The starting design is a 65-residue minibinder set against a mycobacterial protein with an Xre/MbcA/ParS antitoxin toxin-binding domain. All structures and binding effects here are model predictions, not experimental findings.

Target sequence: MLGSFDEAVGPFYDADGVARRMRLTTQTVRRRAQSHRLLACPTAEGRLVFPVFQFNPDGTAVAGLEHVLTALASGTQDRWQVALWLSTPNDQFNGRTPCDALKAGASVAVQSVAEQTADRWRH

Starting design: MIYRYIVRIFVKNKDGIFGLKEKFSKYFKNKKEARKFLKKYIKKKKLKKKDFLFFEFFDKFFKKR

The predicted pose of the binder on its target:
Amino acid sequence: MLGSFDEAVGPFYDADGVARRMRLTTQTVRRRAQSHRLLACPTAEGRLVFPVFQFNPDGTAVAGLEHVLTALASGTQDRWQVALWLSTPNDQFNGRTPCDALKAGASVAVQSVAEQTADRWRH
Amino acid sequence: MIYRYIVRIFVKNKDGIFGLKEKFSKYFKNKKEARKFLKKYIKKKKLKKKDFLFFEFFDKFFKKR
Repeated sequence: MLGSFDEAVGPFYDADGVARRMRLTTQTVRRRAQSHRLLACPTAEGRLVFPVFQFNPDGTAVAGLEHVLTALASGTQDRWQVALWLSTPNDQFNGRTPCDALKAGASVAVQSVAEQTADRWRH
Repeated sequence: MIYRYIVRIFVKNKDGIFGLKEKFSKYFKNKKEARKFLKKYIKKKKLKKKDFLFFEFFDKFFKKR
């Protein structure tokens, strides 16, 4: 895993931080990461870190995130690659990041672009 | 070709967020030197494992002179 993504993707919570923020157990947080409801990126040490950008100010996950994560998972197993895509300005969203577009309510459009992106990653 | 081993350290703040209170990068010739620095840094700052994250990777430059 390229550590350069950590600087571009951060800051992070760990699982305990997410659990506290969302008022969940850490077991539930990990289960949501496994089921594509939250984005977790593994460190070399085997810890999971959760980019802060995926959360709304009220602590909930960005609406539409699950469908986007599911689509991208078909194109890569590298969750850092997914995180970088979500946090990188994209001309298809008028210079917004895909995550910002999700926050603005464009979940169908973001999911469509995510599916196209996953298809390109498979080649 | 120049090979650099990079460590980035993210320190947890009061809100449980790593990388807002303190975040820095440092370059080393190899993993051993990087791990020696990390050990000294953690001891000096009195950090527990739960108080920080670190990322390490090779940064590889082109071979041309």

The binder presents three strands. The first lies against target D6, E7 and F12, the second runs along target P11 to D14, and the third reaches from target R47 across to G3 and S4. Each trial is compared with the parent, the best design so far.

## Trial 1: F55I

The predicted affinity of the F55I variant comes out far behind the parent's. On the third strand, F55 nestles among target D6, F12, T43 and W80. Isoleucine yields no reliable pose, suggesting that a smaller, branched side chain cannot replace the ring in this partly aromatic pocket.

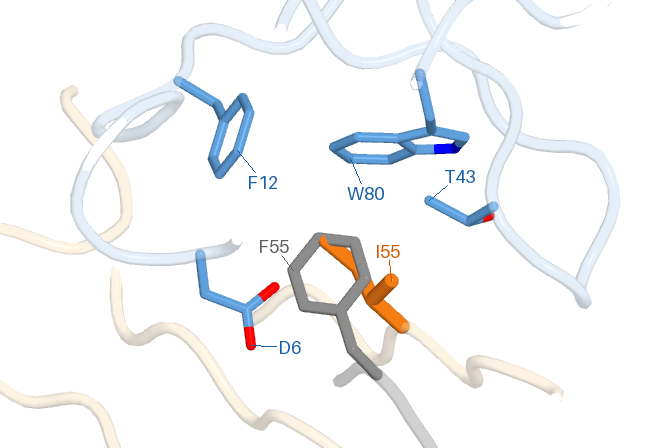
F55I with target D6, F12, T43 and W80 (old side chain gray, new one orange, target residues blue). Dashes in these pictures mark polar contacts in a single prediction; the discussion ignores those that don't recur across predictions.

## Trial 2: R8H

R8H greatly enhances predicted binding and joins the parent. On the first strand, R8 forms salt bridges with target D6 and E7. Histidine touches the same residues but hydrogen-bonds to D6 instead. Binder L20 shifts from target P11 to E7, and binder K23 gains packing and a salt bridge there. The shorter side chain may make room for these neighbors.

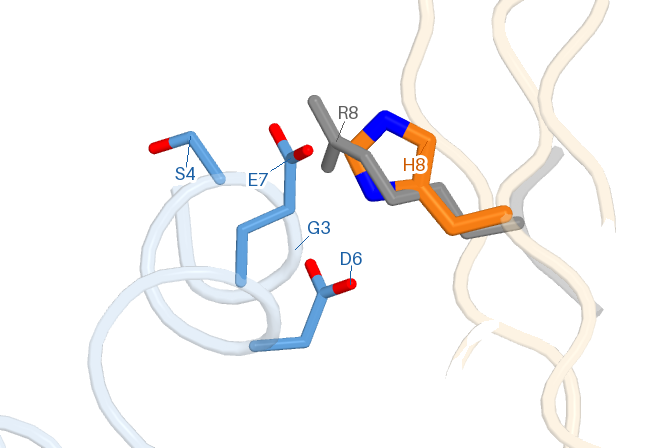
R8H with target G3, S4, D6 and E7.

## Trial 3: F57Y

F57Y is predicted to bind less strongly than the parent. The added hydroxyl may fit poorly, as this third-strand ring keeps target S4 but leaves G3. Binder L20 and K23 also lose target E7, and binder E56 approaches the like-charged target E45.

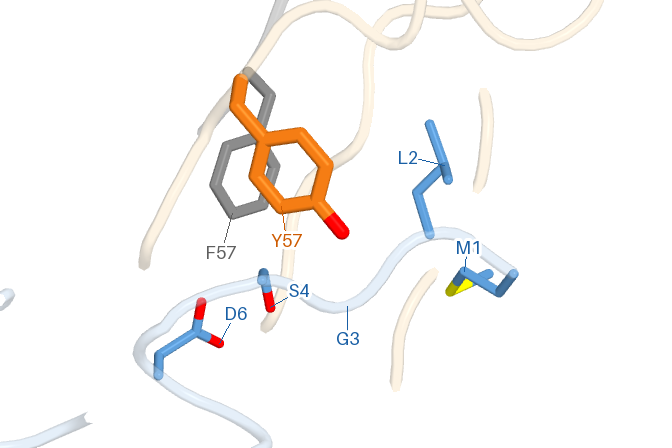
F57Y with target M1, L2, G3, S4 and D6.

## Trial 4: I2L

Changing the binder by I2L has essentially no net effect on predicted binding, so the parent stands. Neither side chain at this first-strand position makes lasting contact with the target.

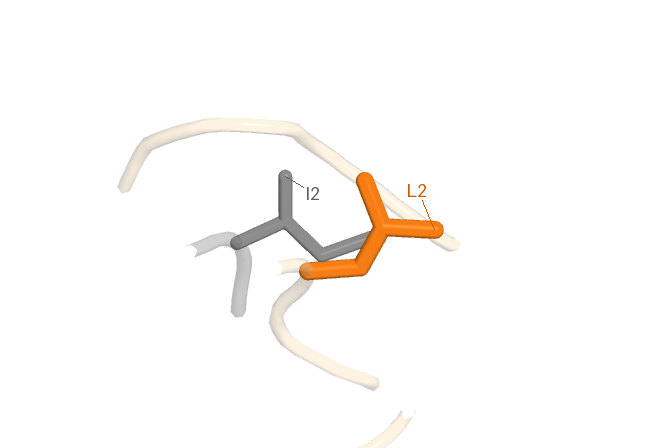
I2L, with no target residue near enough to draw.

## Trial 5: F10L

With F10L, the modeled association deteriorates sharply. On the first strand, F10 spans target D6 and F12, whereas leucine reaches only F12. Binder L20 and K23 again let go of target E7. The broad ring probably helps seat this side of the interface.

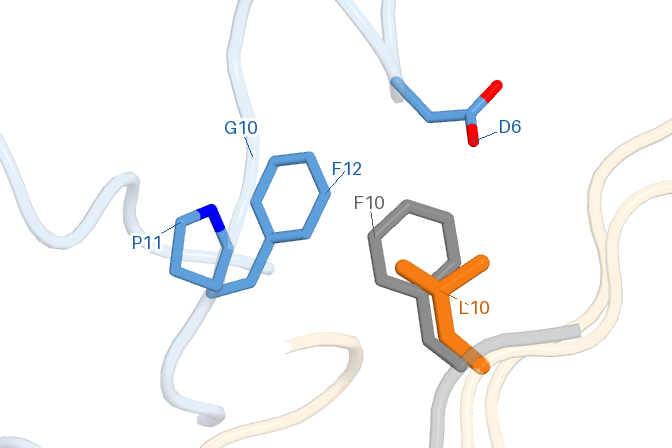
F10L with target D6, G10, P11 and F12.

## Trial 6: F55L

When F55L is modeled, the complex is strongly destabilized. Leucine keeps target D6, T43 and W80 but loses F12. It is still hydrophobic, so the likely shortfall is in size or aromatic packing.

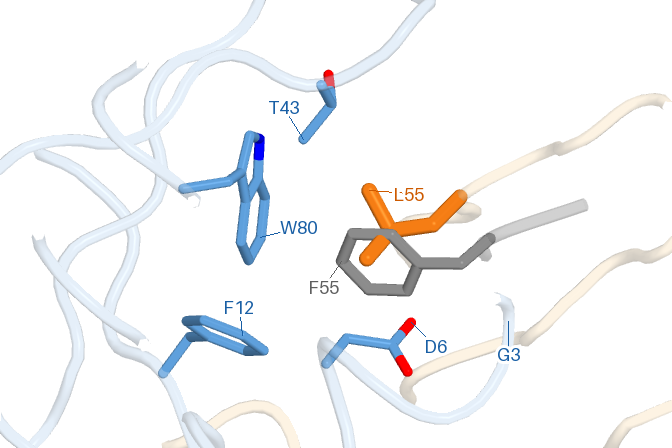
F55L with target G3, D6, F12, T43 and W80.

## Trial 7: I17L

In predicted affinity, I17L falls behind the parent. Both side chains rest on target P11, Y13 and V52, so the contacts do not explain the loss. Isoleucine's branching near the backbone may better suit the second strand.

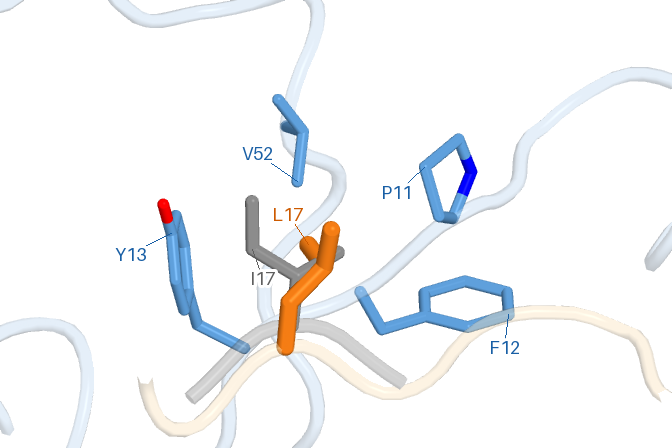
I17L with target P11, F12, Y13 and V52.

## Trial 8: F18R

F18R greatly diminishes predicted binding. On the second strand, F18 shares a backbone hydrogen bond with target F12 and lies against F12, Y13 and D14. Arginine might seem a match for D14, but the variant finds no dependable pose. A flexible, charged chain apparently cannot stand in for the ring.

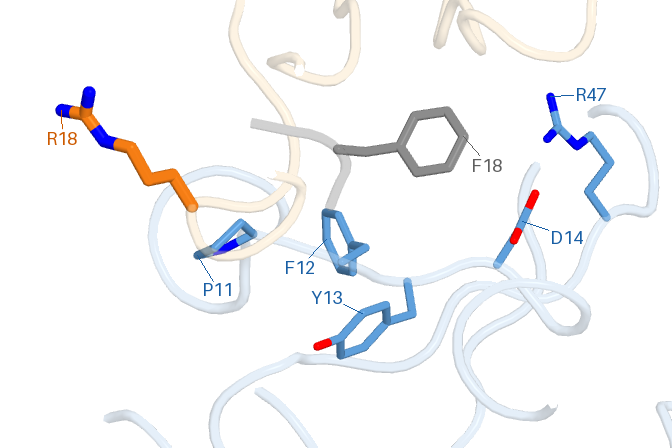
F18R laid onto the parent's pose, with target P11, F12, Y13, D14 and R47.

## Trial 9: L53I

The L53I variant is expected to bind about as strongly as the parent, and is not kept. This third-strand residue retains target V49 but loses R47, while binder K23 stops packing against target E7. A similarly sized hydrophobic group seems sufficient here.

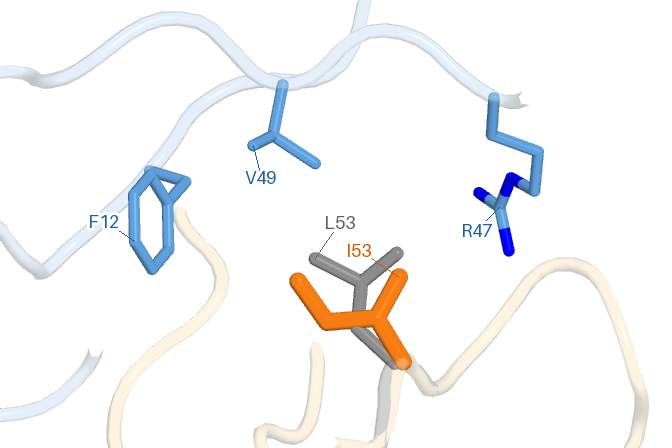
L53I with target F12, R47 and V49.

## Trial 10: S25L

S25L brings a predicted enhancement in binding and joins R8H in the parent. Neither serine nor leucine holds steady contact with the target from this second-strand site. Elsewhere, R35 on the binder's helix gains a salt bridge with target E45, although binder E56 also nears that acid. The benefit is presumably indirect, perhaps through firmer packing within the binder.

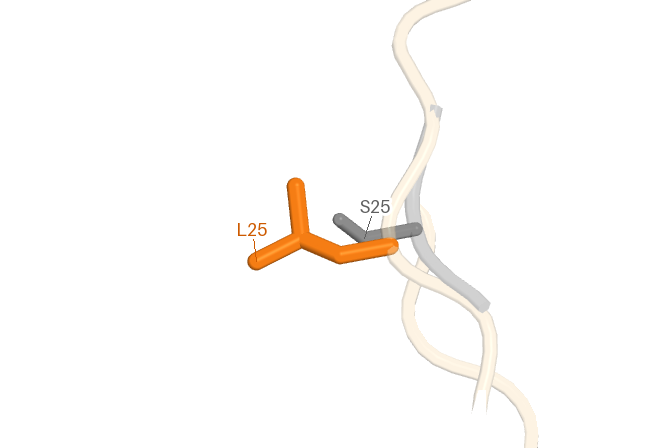
S25L, with no target residue near enough to draw.

## Trial 11: F55L

With F55L on the updated parent, the predicted association worsens markedly. This time leucine keeps target F12, T43 and W80 but loses D6. Binder F18 loses target Y13, and binder R35 and F54 lose target E45. New contacts from binder E56 and F57 to target A44 and F5, respectively, do not compensate. In both parents, leucine seems unable to span the pocket.

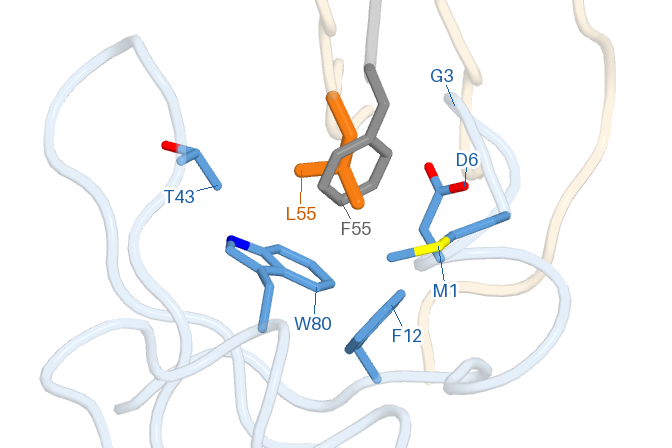
F55L with target M1, G3, D6, F12, T43 and W80.

## Trial 12: F54M

Modeling F54M gives a less stable complex. On the third strand, F54 leans on target E45, which methionine only grazes. The salt bridge from binder R35 to that glutamate disappears, as does binder L53's contact with target R47. A rigid ring may help hold E45 in place.

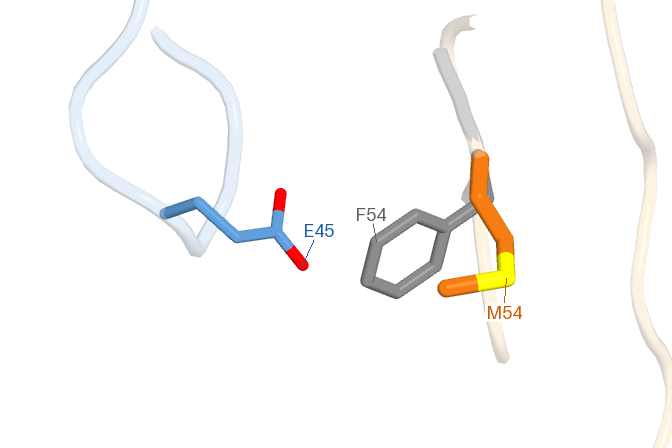
F54M with target E45.

## Trial 13: K49E

The computed affinity of K49E comes out about even with the parent's, and lysine stays. This loop residue hydrogen-bonds to target R47 through its backbone in both versions, which probably explains why reversing the charge matters so little.

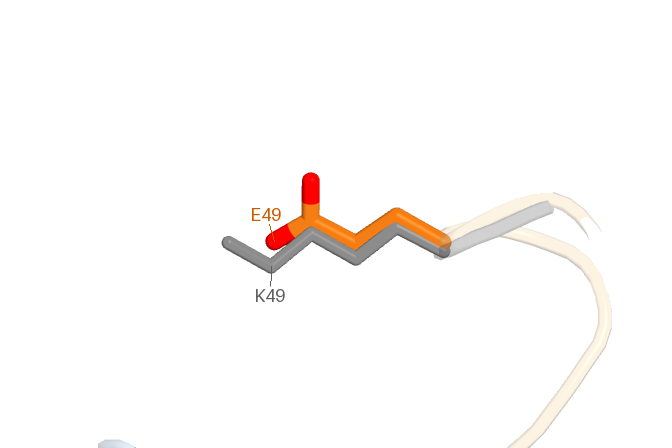
K49E, with no target residue near enough to draw.

## Trial 14: K23R

K23R diminishes predicted binding. On the second strand, arginine preserves the salt bridge with target E7 but loses lysine's packing there, and binder R35 loses its bridge to target E45. Since L53I shed the same packing at no clear cost, that loss may not be the whole explanation.

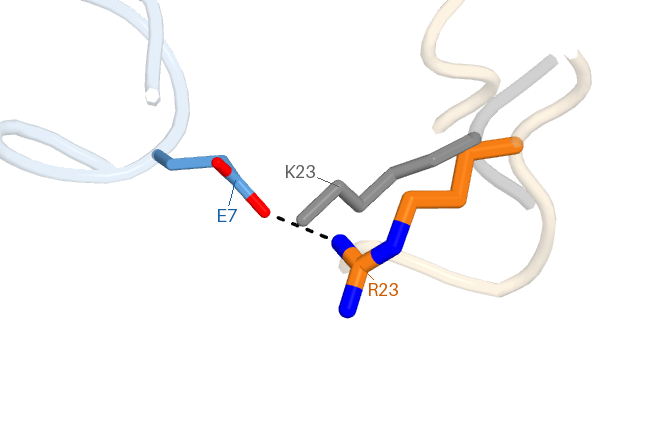
K23R with target E7.

## Trial 15: L53A

The L53A variant is predicted to bind far less strongly than the parent. Leucine here covers target F12, R47 and V49, and with alanine no trustworthy pose emerges. Given that isoleucine was tolerated, hydrophobic bulk seems to count more than exact shape.

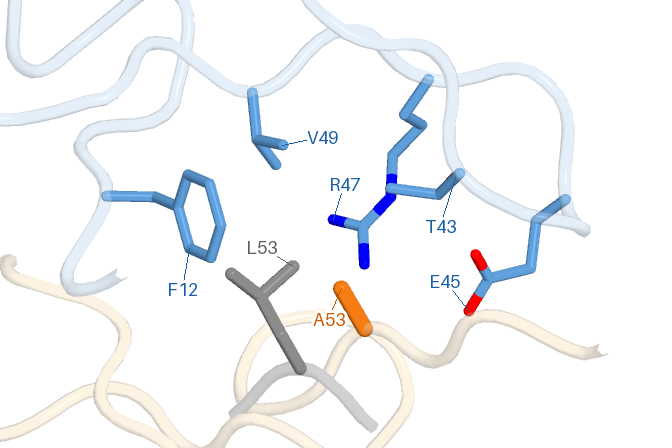
L53A with target F12, T43, E45, R47 and V49.

## Trial 16: I6L

Changing the binder by I6L leaves predicted binding about the same, and the parent stands. This first-strand position has no persistent target contact before or after the substitution.

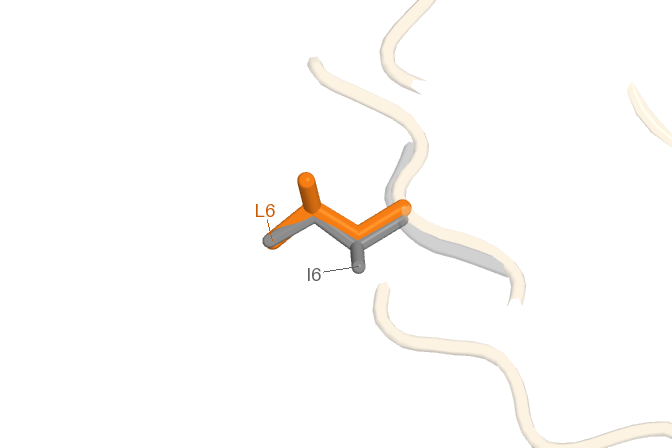
I6L, with no target residue near enough to draw.

## What this target wants

The best design overall is R8H+S25L, which has a confidently modeled interface and is predicted to bind far better than the start.

Final design: MIYRYIVHIFVKNKDGIFGLKEKFLKYFKNKKEARKFLKKYIKKKKLKKKDFLFFEFFDKFFKKR

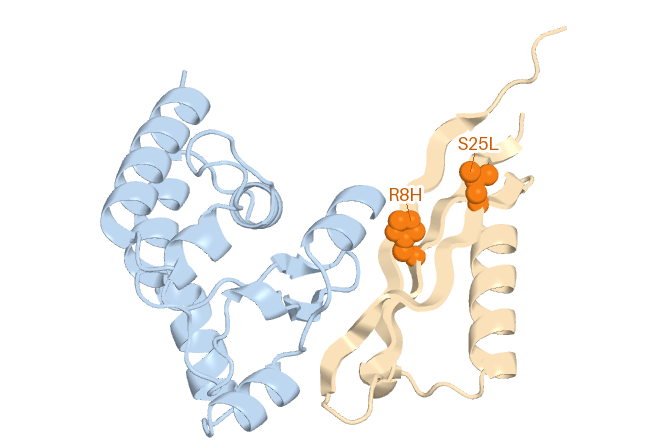
The final complex, with the target pale blue, the binder pale orange and the substituted side chains as orange spheres.

The predictions favor a hydrophobic core around target F12. Binder F10, F18 and F55 are best kept aromatic, with F55 also reaching target D6, T43 and W80. Binder position 53 needs leucine-sized bulk over target V49, and position 17 prefers isoleucine against target P11, Y13 and V52.

Around that core, the models favor binder H8 beside target D6, binder K23 at target E7, and binder F54 and R35 at target E45. Phenylalanine beats tyrosine at binder position 57, and leucine at 25 appears to help without steadily touching the target. Binder positions 2, 6 and 49 tolerate the substitutions tried.

The changes to avoid are shrinking the core side chains, replacing F18 with a charged residue, and assuming that an acidic patch calls for arginine: at binder positions 8, 18 and 23, it is predicted to do worse than the alternative.